# Mutating a nanobody against a cyclic nucleotide-binding domain protein

The target was a cyclic nucleotide-binding domain-containing protein from Hyphomicrobiales, possibly a single domain of it. All structures and binding outcomes here were predicted computationally, and none was measured.

Target sequence: MDFRQLARGLGTVINYAAGDVVFREGDEPAHAYIVLTGRIEVSSRGKLIEEVSEGRAFGIVSLIDRKPRSATAKAIAPSEIALVDAKQFRFMVETTPNFIWYVLSEVVDRLRATNSAL

Starting nanobody: QVQLVESGGGLVQAGGSLRLSCAASGSTFNLNYMGWYRQAPGKQRELVAAISRSGITLYGDFVKGRFTISRGNAKNTVYLQMNSLSVEDTAVYYCAANLREAGYSYDEYWGQGTQVTVSS

Numbering runs sequentially along each chain, without an antibody scheme. Initially, binder residues Y33, A50, S52, I56 and L58 surrounded target F91. In CDR1, Y33 also reached target L6 and L10, and N32 hydrogen-bonded to target T96. In CDR3, Y104 lay against target M1 and N98, and Y106 against target F3 and T96. Framework Y37 hydrogen-bonded to the backbone of target G9, while binder D61 formed a salt bridge with target K87, near the like-charged target D85.

Each candidate carried binder mutations and was compared with the reference, the best design so far.

1. Binding was examined for L58Y, N98H and R100P, and the prediction was a large loss. Binder L58 had fitted against target K87, Q88 and F91, where tyrosine may have been too bulky. No reliable pose emerged to show new contacts.

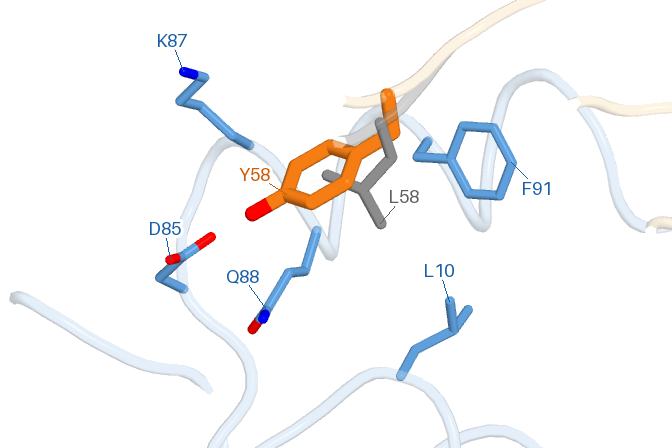
L58Y near target K87, Q88 and F91, with the old side chain gray, the new one orange and target residues blue. Only one of the repeated predictions is pictured each time, with dashes for its possible hydrogen bonds; only those that persist from model to model count as bonds in the text.

2. Introduced into the reference, Y33V, T57V and Y59E produced no net change in predicted binding and were not kept. The smaller V33 retained target F91 but lost L6 and L10, and E59 lacked the backbone hydrogen bond to target K87. Binder N32 switched its bond from target T96 to the T95 backbone, and a new backbone bond between binder Y104 and target D2 may have offset the losses.

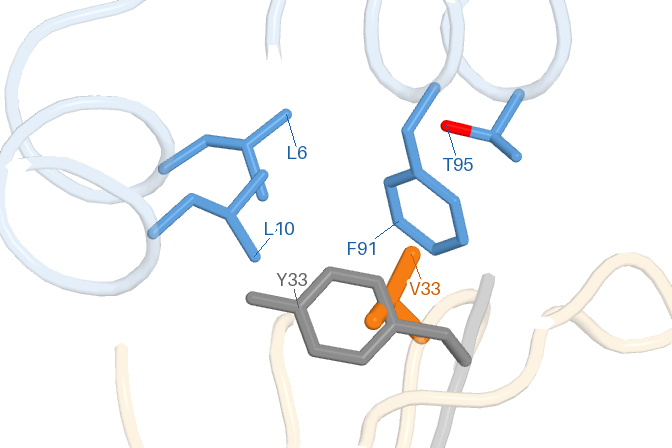
Y33V beside target L6, L10 and F91.

3. For N32V, S105T and Y106F, the predicted verdict was inconsequential, and the reference stayed. V32 gave up the hydrogen bond to target T96, while F106 kept target F3 and T96 and added L6, plausibly an even trade. Binder position 105 only grazed target D2 either way.

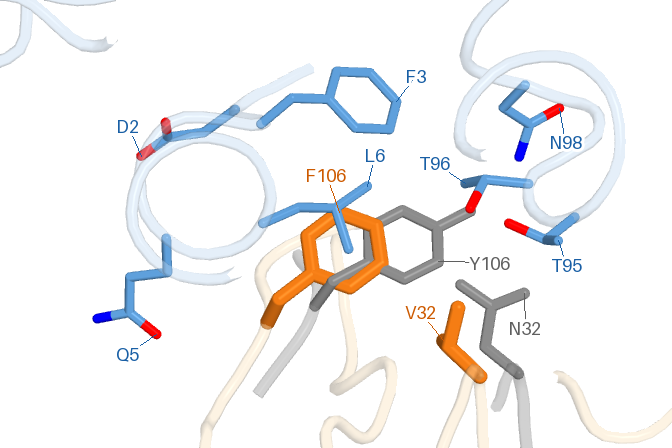
Y106F and N32V near target F3, L6, T95 and T96.

4. The candidate with S52T, R100E and Y106N showed a large predicted loss and could not be placed reliably. Asparagine removed the ring that had covered target F3 and T96, and threonine added a branch beside target F91 and T95. Either could have hurt; binder R100 had only brushed target P97.

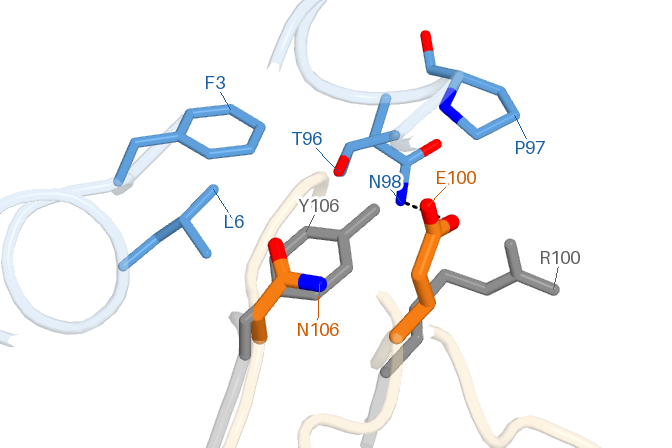
Y106N and R100E near target F3, T96 and P97.

5. Together, S52V, I56H and L58Q produced a large loss in modelled binding, with no dependable pose. All the replaced residues had touched target F91, so more polar side chains at binder positions 56 and 58 may have suited its nonpolar ring poorly.

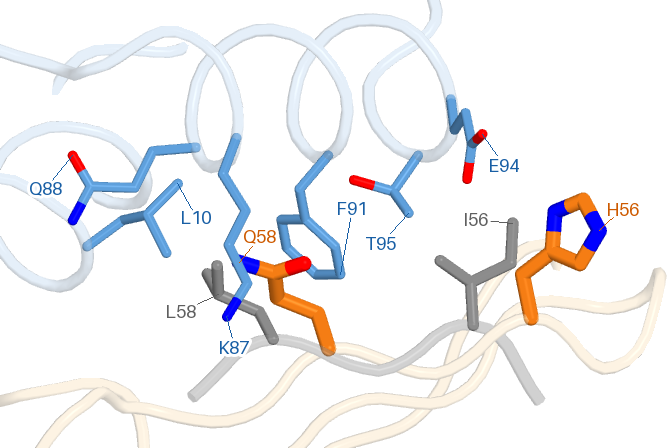
L58Q and I56H around target Q88, F91 and E94.

6. For L58W, Y104S and Y106M, the computed verdict was strongly detrimental, and the pose was uncertain. Tryptophan may have crowded target K87, Q88 and F91, while CDR3 lost the rings that had met target M1 and F3.

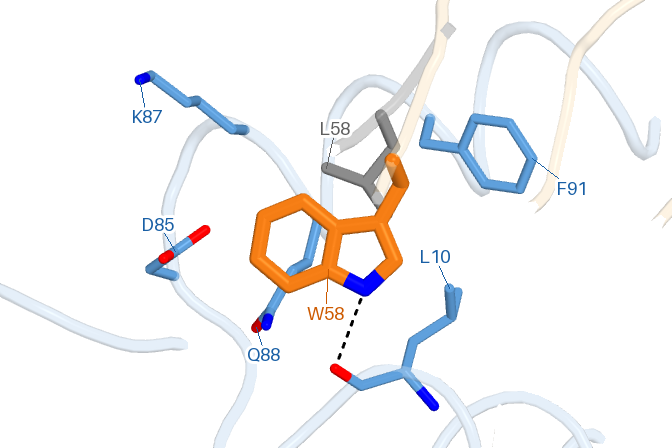
L58W beside target K87, Q88 and F91.

7. With S52I, L58T and Y104I, predicted binding fell far below the reference. No trustworthy pose remained, but a larger residue at binder position 52 and a shorter, more polar one at 58 could both have spoiled the fit around target F91.

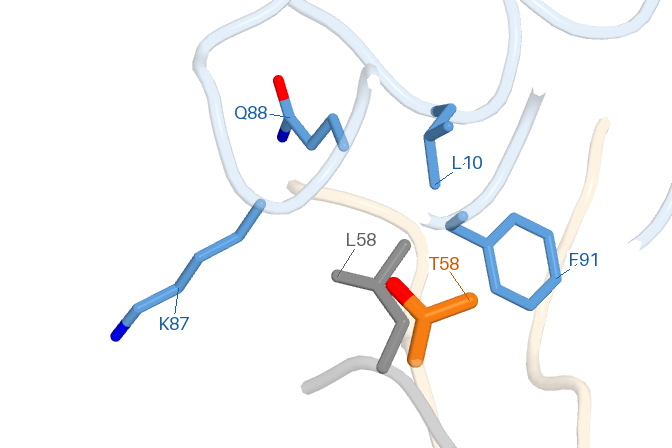
L58T near target K87, Q88 and F91.

8. Introducing N32A, T57Y and Y59Q produced a predicted loss and left the placement unresolved. Alanine could not hydrogen-bond to target T96, but candidate 3 had tolerated losing that bond. The bulky Y57, at a position that had skimmed target F91, was another possible cause.

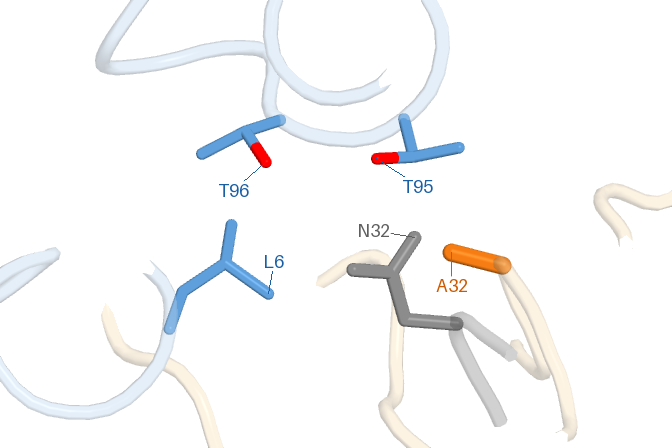
N32A near target L6, T95 and T96.

9. The predicted verdict on S52R, N98F and Y106F was strongly detrimental, without a credible pose. F106 had been tolerated earlier, so suspicion fell on the long, charged arginine beside target F91 and T95, or on binder F98 near target L6.

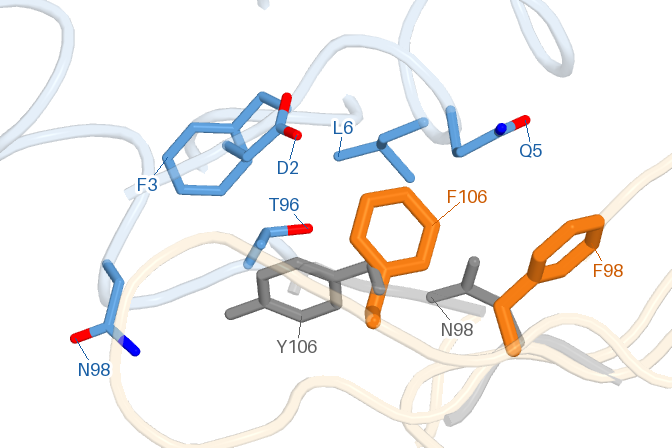
Y106F and N98F laid onto the earlier design's pose, near target F3, L6 and T96.

10. Binding was modelled for N32D, Y33A and I56V, and the result was a large loss with no settled pose. Trimming Y33 and I56 probably removed nonpolar cover from target L6, L10 and F91, while D32 added a charge near target T96.

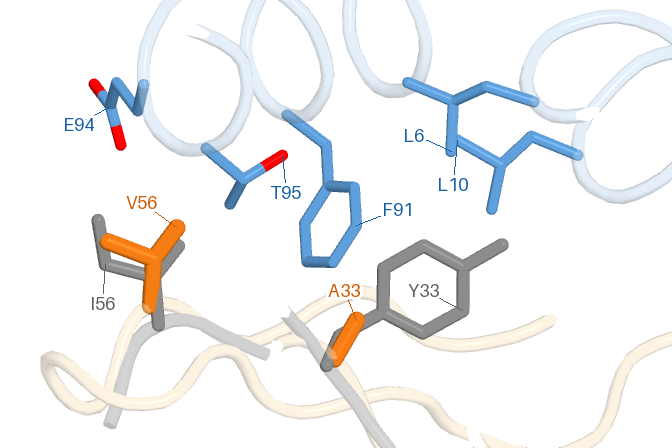
I56V and Y33A around target L6, L10, F91 and E94.

11. Placed in the reference, N32V, S52T and Y106F produced a large predicted loss and no reliable pose. The comparison with neutral candidate 3, which shared N32V and Y106F, pointed to S52T, although that candidate also carried S105T. Threonine's extra methyl group may not have fitted against target F91 and T95.

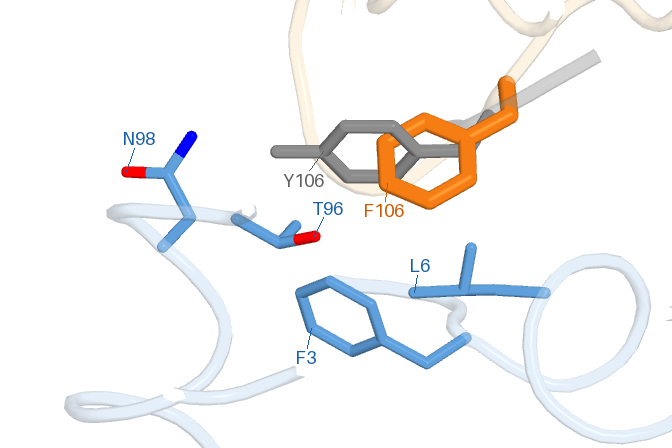
Y106F laid onto the earlier design's pose, beside target F3, L6 and T96.

12. For S52N, S54R and S105T, the predicted verdict was beneficial, and all were carried forward. N52 preserved serine's packing against target F91 and T95 and added a hydrogen bond to T95. R54 formed a salt bridge with target E94, where serine had made no lasting contact, and T105 still only grazed target D2. Binder I56 lost target F91 and T95, while binder Y33 gained T95. The new polar pairings probably drove the gain, though neither was tested alone.

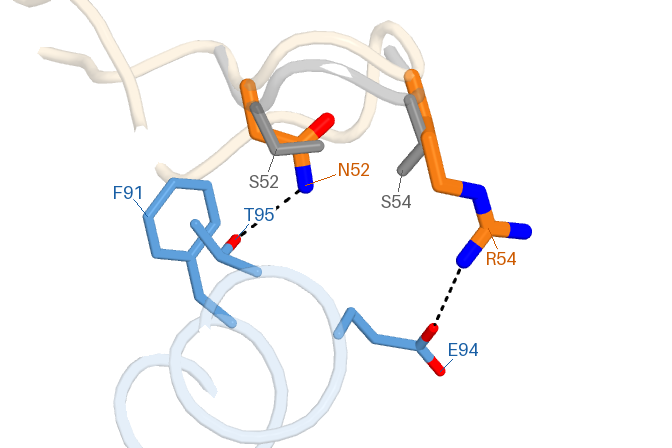
S52N and S54R beside target F91, E94 and T95.

13. Against the new reference, N32R, L58W and R100K showed a large predicted loss, with no convincing placement. Tryptophan again replaced the leucine beside target F91, and arginine may have been too long for the space by target T96.

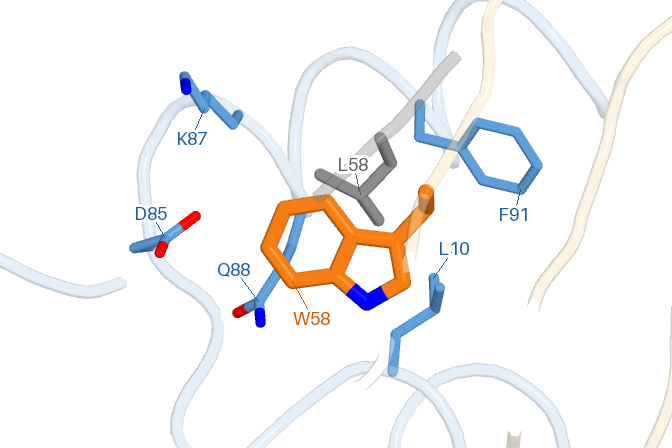
L58W near target K87, Q88 and F91.

14. Introducing Y33A, L58V and Y104R sharply reduced predicted binding and left the pose undetermined. Shortening binder residues 33 and 58 probably stripped packing from target F91 and its neighbours, though the arginine near target M1 could also have contributed.

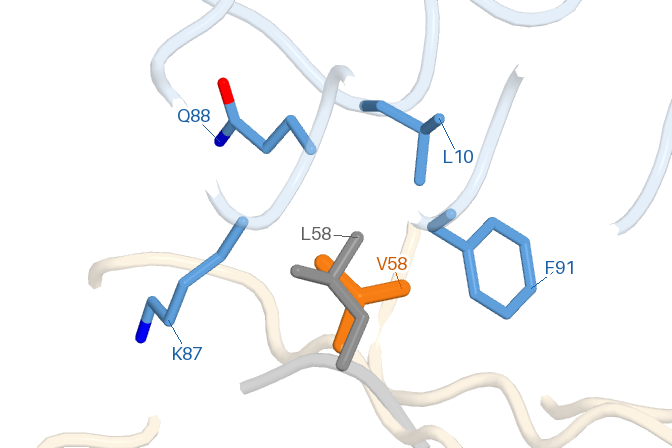
L58V near target L10, Q88 and F91.

15. The computed verdict on N32V, Y59L and Y104G was beneficial, making this candidate the reference. The L59 backbone hydrogen-bonded to target K87, which Y59 had by then only brushed. However, V32 lost the bond to target T96, G104 gave up packing against target M1 and N98, and binder Y33 lost target T95. These contacts did not readily explain the gain.

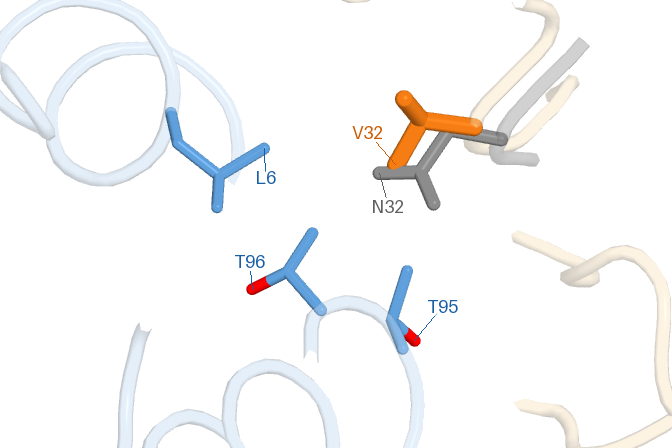
N32V beside target L6, T95 and T96.

16. Binding was examined for Y33M, I56W and R100S, and the prediction was a loss. W56 reached target R90 and F91 as well as E94, and binder L58 gained target L10. Yet M33 lost target L6, S100 lost faint contacts with target M1 and N98, and binder Y106 left target T96. The added packing apparently did not compensate.

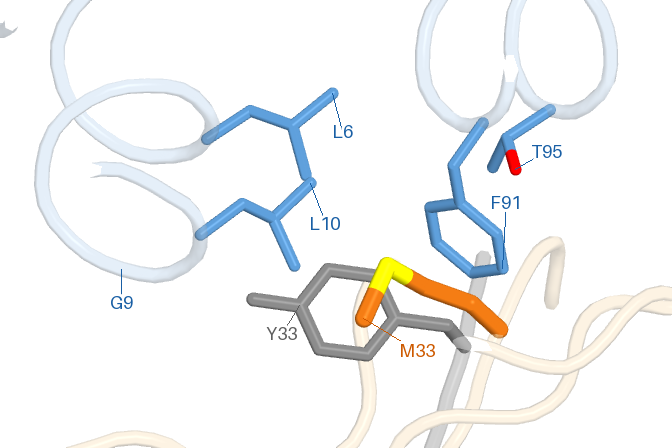
Y33M near target L6, L10 and F91.

17. Added to the reference, N98S, A102P and E108L produced a predicted gain and were kept. S98 grazed target L6 as asparagine had, P102 made no stable contact, and L108 brushed target G9 but no longer Q5. Binder Y106 gained a hydrogen bond to target T96, suggesting an indirect effect, perhaps through the shape of CDR3.

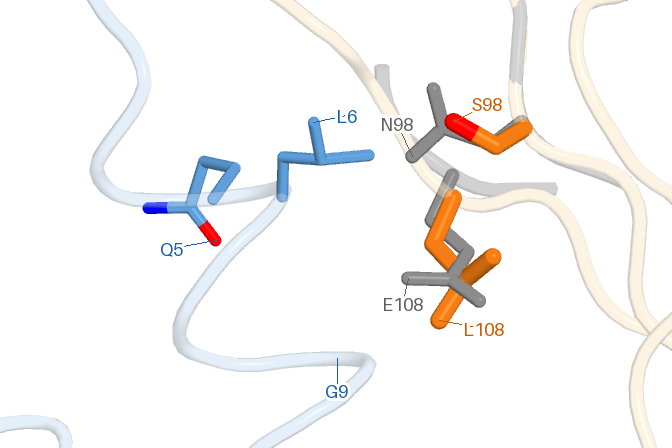
E108L and N98S near target Q5, L6 and G9.

18. For R100D, T105Y and Y106I, the predicted verdict was detrimental. I106 held target F3 and L6 but lost both packing and hydrogen bonding to T96, a plausible cause. Y105 met target D2 as threonine had, D100 only skimmed target N98, and binder Y33 regained target T95.

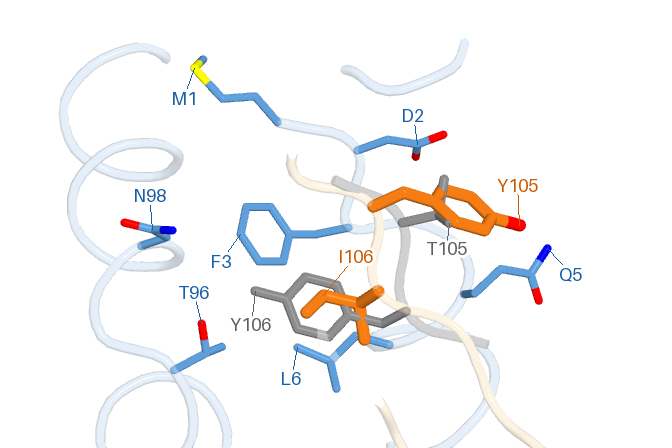
Y106I and T105Y near target D2, F3, L6 and T96.

The best design was candidate 17, confidently placed and predicted to bind far better than the start. It carried N32V, S52N, S54R, Y59L, N98S, A102P, Y104G, S105T and E108L.

Final sequence: QVQLVESGGGLVQAGGSLRLSCAASGSTFNLVYMGWYRQAPGKQRELVAAINRRGITLLGDFVKGRFTISRGNAKNTVYLQMNSLSVEDTAVYYCAASLREPGGTYDLYWGQGTQVTVSS

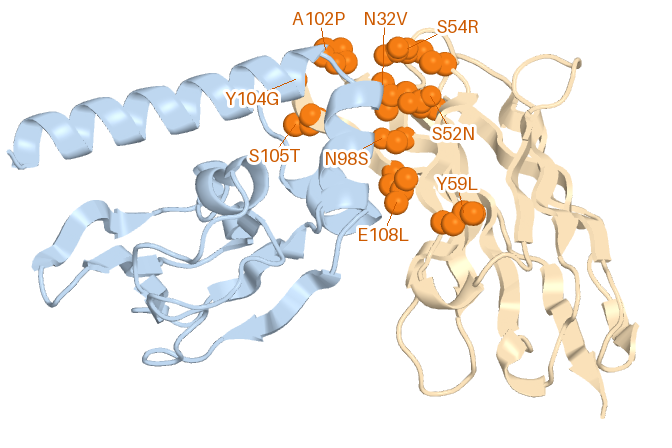
The final complex, with the target pale blue, the binder pale orange and side chains differing from the start as orange spheres.

The predictions favored a close nonpolar fit around target F91, built from binder Y33, A50 and L58, with Y33 extending to target L6 and L10. Beside that patch they favored polar partners: binder N52 for target T95, and positively charged R54 for target E94. In CDR3 they favored an aromatic residue at 106, with tyrosine covering target F3 and L6 and hydrogen-bonding to T96. Binder Y37 and D61 kept their links to target G9 and K87, while the backbones of binder L59 and G104 bonded to target K87 and D2, respectively.

The predictions disfavored replacing binder L58, putting a beta-branched residue or arginine at 52, cutting 33 down to alanine, and removing the ring at 106. Because mutations always came in groups, each of these preferences remained an inference.